# Fitting a nanobody to a DUF192 protein

A phenylalanine sits next to an isoleucine in one loop of this target, offering a binder a greasy handhold. The target is a DUF192 domain-containing protein from Candidatus Pacearchaeota, and the binder was a nanobody.

Target: MGLNAELFIDDKSVVIKDIKKMNGLWKGKGLMFASKDKADALLFEFSTDVNRTISSIFCPPFLGVWLSEDNKVIDYKIISPGKFSISSPRPFRKLIEVPLNSKYSDVIEFVLERGKV

Starting nanobody: QVQLQQSGGGLVQAGGSLRLSCAASGRIPSNSGMGWFRQAPGKEREFVGGIRVSDGLITYADSVRGRFTISRDDAKATVYLQMNSLKPEDTAVYYCATWRFDANSGLFIEPTIWGQGTQVTVSS

Predicted starting complex, target first:
């Protein structure tokens, strides 16, 4: 059983279930190598705020959620495969990558209802 | 730091072919992508196709799939772009690039390294 996180946007929320926390000791494969139909959401945490960009060139589609140290949402984007250099508007402490599969359809619908396409 | 030297390009009639080359000055790390981008006048630079160094997975943009082919010569640290069935809309400056990323997150580790660019012009 993975972690659960409640994602707040405005005054509404949705729960992201079965999150796998990606630690530095484990060199497991991220979304770049995962089967998209069964992949779990991934949580990446950093020891300091980082200002790094994402490549989706070799990834299936996913939702990116950038978070501050105190778990405030900095930004969220639905990311298509084959995109280069997707960025957060500000430095971030945590990143959740949610695969666009049936397991997370409620999360994806919640995000789309907030006007992010 | 690795440097990329491009060759090839030029003027060709629609339906023709060109081959672009991109030679790296040193070894490309296994956690890298290497590939091609293009930029037409007044447009943003767009991905054309690339190879994942670790396992050779090749991905193409939809607009070139079936017409362009990427290959590599590991002994020469060189990546090639074979462009067939060229169309006027393929006219652009073509850039090769190599980038390093965290295989788990997709986050870039270092700034992308770009080649110098080469003009490809497809006349109707």
């Amino acid at each position: 059983m993975g972690l659960n996180a409640e994602l707040f946007i405005d005054d509404k929320s949705v729960v992201i279930k079965d999150i796998k926390k990606m630690n530095g000791l484990w060199k497991g494969k991220g979304l770049m190598f995962a089967s998209k139909d069964k992949a779990d959401a991934l949580l990446f945490e950093f020891s300091t705020d980082v200002n790094r960009t994402i490549s989706s060139i070799f990834c299936p589609p996913f939702l990116g959620v950038w978070l501050s140290e105190d778990n405030k949402v900095i930004d969220y984007k639905i990311i298509s495969p084959g995109k280069f250099s997707i960025s957060s508007p500000r430095p971030f402490r945590k990143l959740i990558e949610v695969p666009l599969n049936s397991k997370y359809s409620d999360v994806i619908e919640f995000v789309l209802e907030r006007g992010k396409v | 730091q690795v440097q990329l030297q491009q060759s090839g390009g030029g003027l060709v009639q629609a339906g023709g072919s060109l081959r672009l080359s991109c030679a790296a000055s040193g070894r490309i790390p296994s956690n890298s992508g290497m590939g091609w981008f293009r930029q037409a006048p007044g447009k943003e630079r767009e991905f054309v196709g690339g190879i994942r160094v670790s396992d050779g997975l090749i991905t193409y943009a939809d607009s070139v799939r079936g017409r362009f082919t990427i290959s590599r010569d590991d002994a020469k640290a060189t990546v090639y772009l074979q462009m067939n069935s060229l169309k006027p809309e393929d006219t652009a400056v073509y850039y090769c690039a190599t980038w390093r990323f965290d295989a788990n997150s997709g986050l870039f580790i270092e700034p992308t390294i770009w080649g110098q660019g080469t003009q490809v012009t497809v006349s109707s």

All structures and binding effects here came from computation, and none is an experimental finding. Numbering is sequential along each chain, rather than by an antibody scheme. Each variant was built on the best design so far, called the parent.

## W99F and A103Y

This variant underperformed the parent in predicted binding. The binder's Trp99, in CDR3, had rested against the target's Ile57, Phe58 and Phe84, while Ala103 grazed its Gly30. The variant had no reliable placement; a smaller ring at 99 may have covered too little, or tyrosine may have crowded the interface.

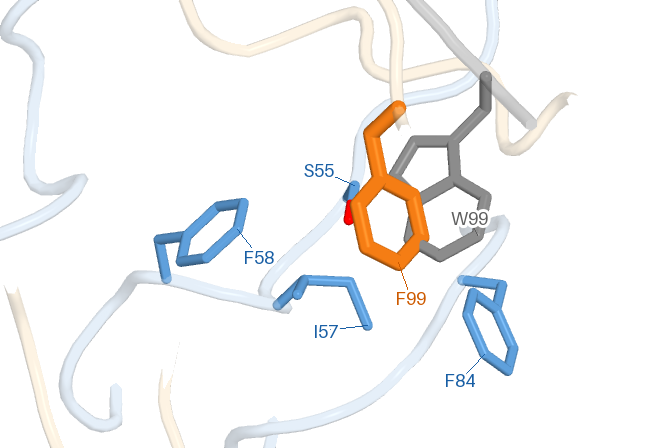
W99F beside target Ile57, Phe58 and Phe84, with the old side chain gray, the new one orange and target residues blue. The close-ups each come from a single predicted structure, whose polar contacts are dashed; a bond that most other predictions lack is treated as absent in the text.

## G33I and T59S

With these swaps, the target was engaged less well in the model. The binder's Gly33 (CDR1) had brushed the target's Phe58, and Thr59 (CDR2) leaned on it. Added bulk or a lost methyl could explain the decline, but the new pose was too uncertain to tell.

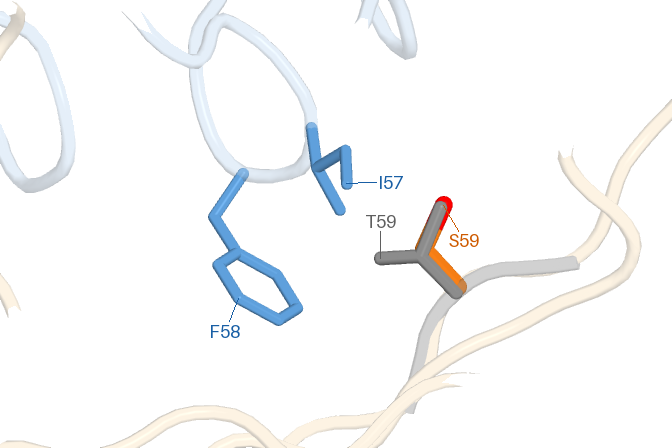
T59S, laid onto the earlier pose, near target Ile57 and Phe58.

## S105G, L107R, I109V and T112D

In silico, affinity declined. The binder's Leu107 and Thr112 had touched the target's Ile54 and Phe84, respectively. Charges probably suited those nonpolar neighbors poorly, though all four CDR3 swaps came together and no dependable pose emerged.

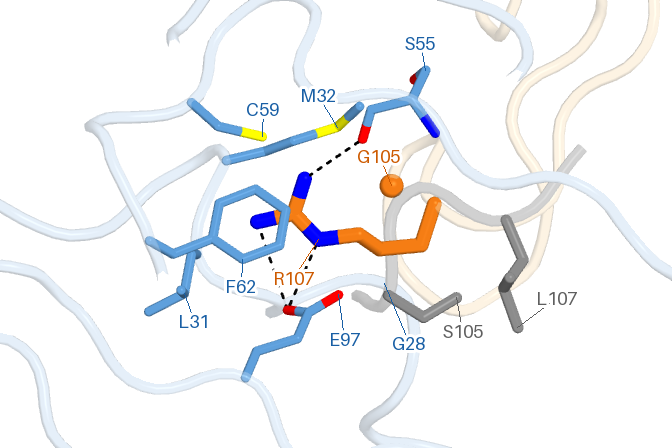
L107R and S105G with target Gly28, Met32, Ser55 and Glu97.

## R52S and T112V

This variant's predicted affinity came out far ahead, and it became the parent. The binder's Arg52 (CDR2) had lain against the target's Phe58; as the pose shifted, Ser52 met Phe33 instead. Val112 kept threonine's contact with target Phe84, trading a hydroxyl for a methyl beside the ring.

The binder's Asp55 gained a salt bridge to target Lys29, framework Phe47 moved from target Ile57 to Phe58 and Gly82, and Thr59 lost target Phe58. Removing a long, charged side chain may have let the nanobody reseat, but neither swap was tested alone.

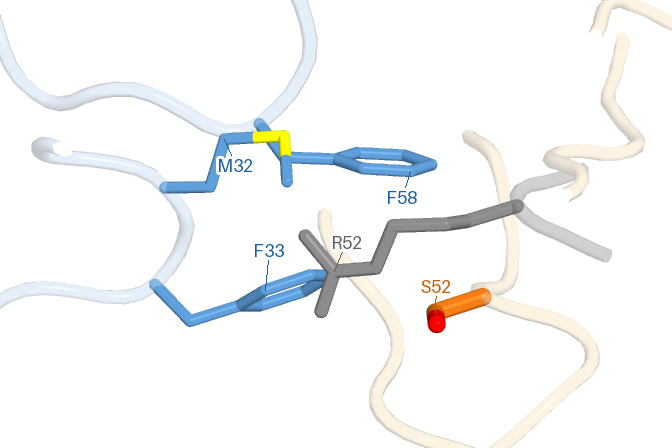
R52S near target Met32, Phe33 and Phe58.

## I51F, L57I, I58T and L107K

These swaps were predicted to make binding far less avid. The binder's Leu107 had nestled among the target's Phe44, Phe46 and Leu95, its backbone hydrogen-bonded to that of Ser55. Lysine seems ill suited to such oily surroundings, although the pose was unresolved and the three CDR2 swaps could also have hurt.

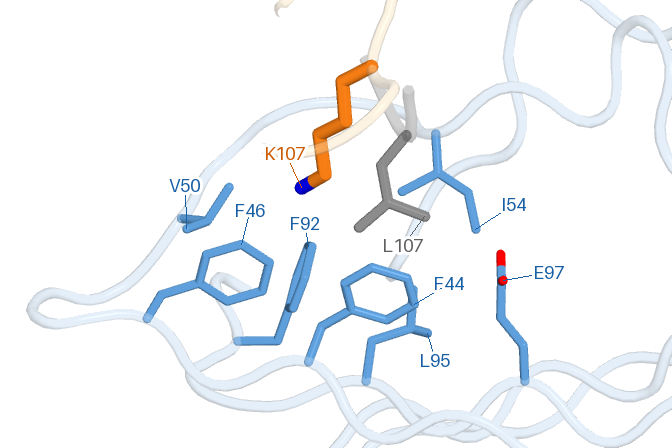
L107K, laid onto the earlier pose, among target Phe44, Phe46 and Leu95.

## S52L and E110T

This pair outperformed the parent in the model and was carried forward. The binder's Leu52 kept serine's contact with target Phe33 and reached Lys29, plausibly because leucine can cover both a ring and a lysine's hydrocarbon stem. Binder Leu57 also gained target Lys29, Thr59 gained Phe33, and Phe47 regained Ile57. Position 110 made no lasting contact before or after, so its share is unknown.

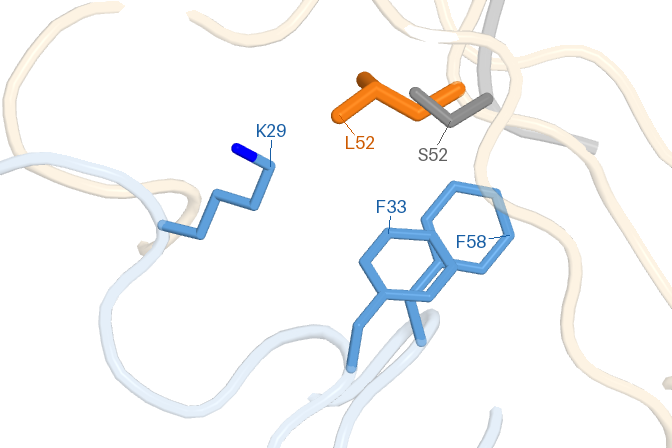
S52L with target Lys29, Phe33 and Phe58.

## I51Q, S105K, I109L and V112I

With these in place, modelled engagement was far worse. The binder's Ser105 had hydrogen-bonded to the backbone of target Gly28 and touched Phe44, while Ile109 and Val112 met Phe84. Lysine may have been too long for serine's niche, but without a trustworthy pose the cause stayed open.

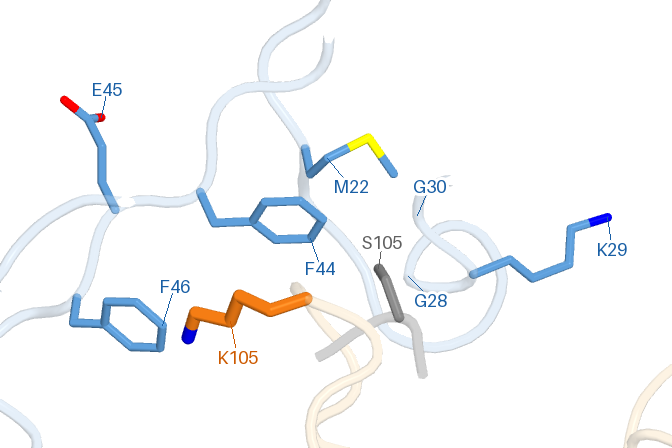
S105K near target Gly28, Lys29 and Phe44.

## F101Y and D102H

Computed affinity fell steeply, and no clear pose remained. In CDR3, Phe101 had sat against the target's Met32, Ile57 and Phe58, and Asp102 formed a salt bridge with the target's Arg52. Tyrosine brought a hydroxyl to a nonpolar patch and histidine removed the negative charge; either could have been costly.

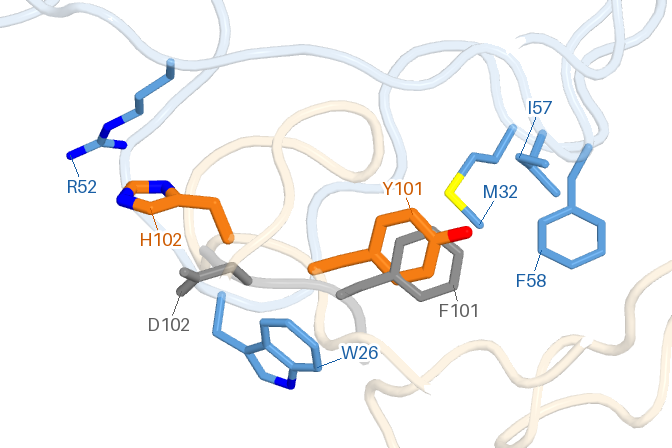
F101Y and D102H with target Met32, Arg52, Ile57 and Phe58.

## I51V, L57W, A103T and L107T

Predicted affinity came out far behind the parent's. The binder's Leu57 had touched target Lys29 and Phe33, where tryptophan may have been too bulky, and threonine may have underfilled Leu107's hydrophobic spot. The variant's placement was too doubtful to check either idea.

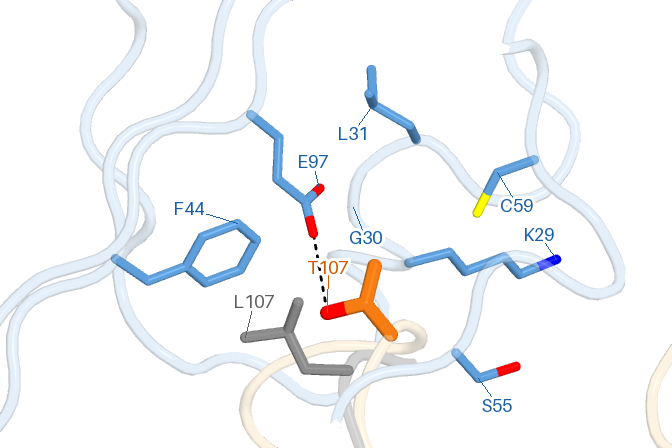
L107T near target Phe44, Ser55 and Glu97.

## G50K and F108L

This variant was expected to bind much less avidly, and its pose was uncertain. The binder's Phe108 had spread across the target's Phe46, Val50, Arg52, Thr53 and Ile54, a surface leucine would probably cover less fully. Lysine also added bulk and charge where binder Gly50 had skimmed target Phe58.

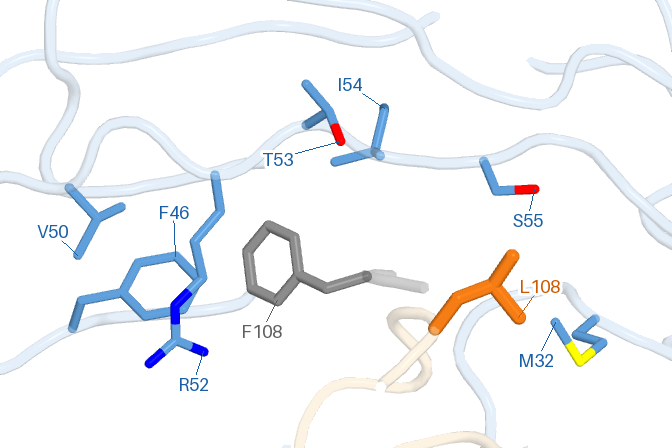
F108L with target Phe46, Val50, Arg52 and Ile54.

## G33R, D55N, F108Y and I109T

The model had this variant underperforming badly, with no settled pose. Asparagine removed the charge behind binder Asp55's salt bridge to target Lys29. Positions 108 and 109 gained hydroxyls at largely nonpolar contacts, and arginine may have crowded target Phe58. Any of these could have contributed.

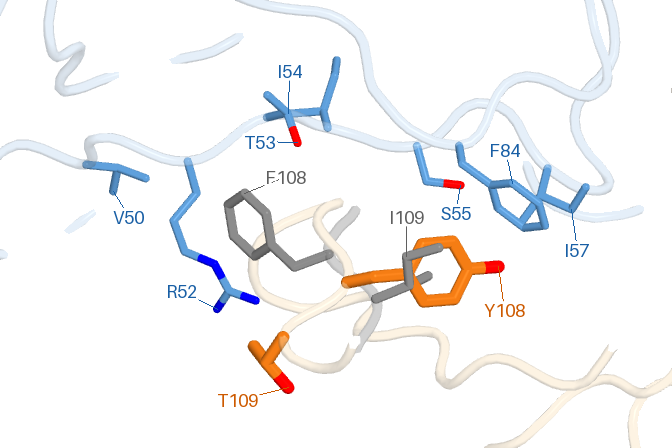
F108Y and I109T, laid onto the earlier pose, near target Val50, Ile54 and Phe84.

## I58F and T59S

With these swaps, predicted engagement matched the parent's, and the parent was kept. The binder's position 58 still only brushed target Phe33, while Ser59 retained threonine's contacts with Phe33 and Phe58. The methyl looked dispensable, which casts suspicion on G33I in the earlier pairing, albeit on a different parent.

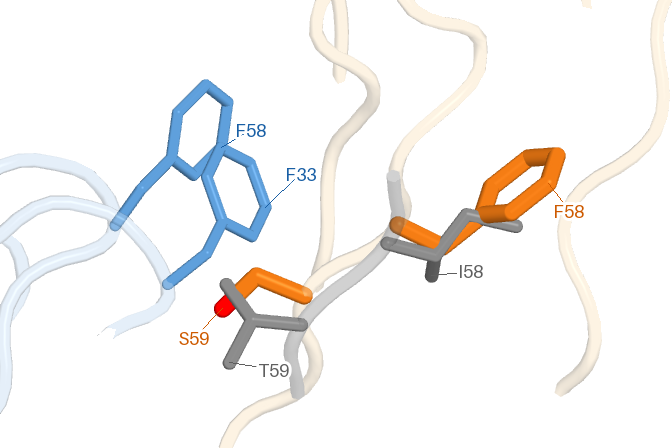
T59S and I58F beside target Phe33 and Phe58.

## I51R, D55N, L57S and I109W

In silico, affinity dropped sharply. The binder again gave up the charge that paired with target Lys29, and a large tryptophan replaced Ile109 against target Phe84. No credible pose survived to separate these effects from those at 51 and 57.

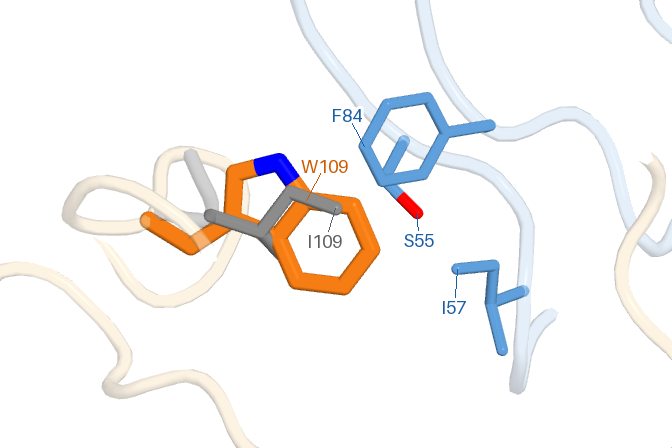
I109W near target Ser55, Ile57 and Phe84.

## G33D and I51V

Computed affinity came out well behind, by a large margin. Both original binder residues had only grazed target Phe58, and the variant could not be placed reliably. Such light contacts explain little, though position 33 may lack room for a side chain.

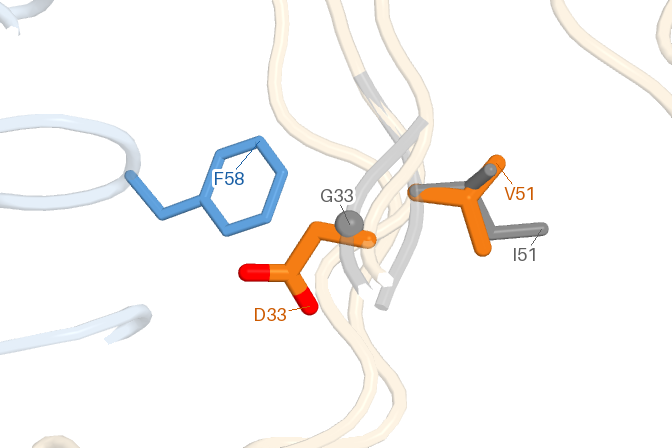
G33D and I51V, laid onto the earlier pose, near target Phe58.

## L57S, A103G, N104P and P111N

This variant was predicted to bind more avidly and replaced the parent. The binder's Ser57 kept leucine's contact with target Phe33 and now hydrogen-bonded to Lys29, suggesting that L57S had not been the main trouble earlier. Pro104 settled against target Phe44 and Phe46, which asparagine had only brushed; proline's nonpolar ring suits aromatic neighbors and may have stiffened CDR3.

Gly103 and Asn111 made no persistent target contact. Binder Ser105 gained target Lys29, while Phe108 lost Thr53. No swap was isolated, so the credit belongs to the set.

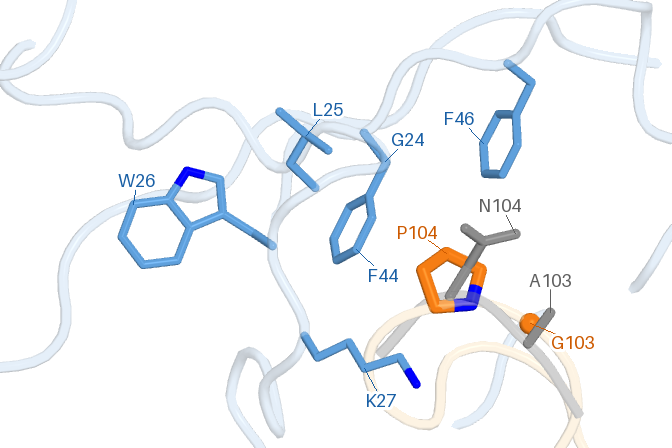
N104P and A103G with target Trp26, Phe44 and Phe46.

## What the target wants

The last variant was the best overall, with a confidently modelled interface and far better predicted binding than the start. It carried R52L, L57S, A103G, N104P, E110T, P111N and T112V.

Final nanobody: QVQLQQSGGGLVQAGGSLRLSCAASGRIPSNSGMGWFRQAPGKEREFVGGILVSDGSITYADSVRGRFTISRDDAKATVYLQMNSLKPEDTAVYYCATWRFDGPSGLFITNVIWGQGTQVTVSS

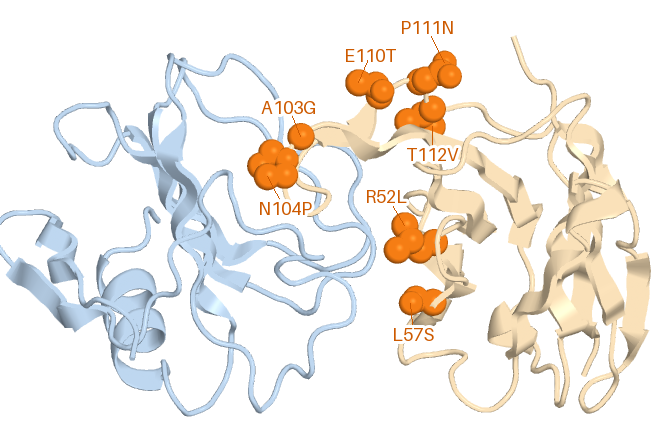
The final complex, with the target pale blue, the binder pale orange and changed side chains as orange spheres.

The predictions favor broad hydrophobic coverage. The binder's Trp99 and Phe101 covered target Ile57 and Phe58, while Ile109, Val112 and framework Phe37 and Trp114 surrounded target Phe84. Pro104, Leu107 and Phe108 supplied nonpolar surface for the target's Phe44 and Phe46, and Leu52 did so for its Lys29, Phe33 and Phe58.

They also favor well-placed polar partners: acidic binder residues at 55 and 102 for the target's Lys29 and Arg52, and small hydroxyl-bearing ones at 57 and 105 for its Lys29 and Gly28 backbone.

Variants that replaced the binder's Gly33, Ile51, Leu107 or Phe108, or neutralized either aspartate, all fared worse in the model. Those swaps always came with others, so the advice is tentative: avoid crowding target Phe58, putting charge into the oily contacts, or giving up the salt bridges.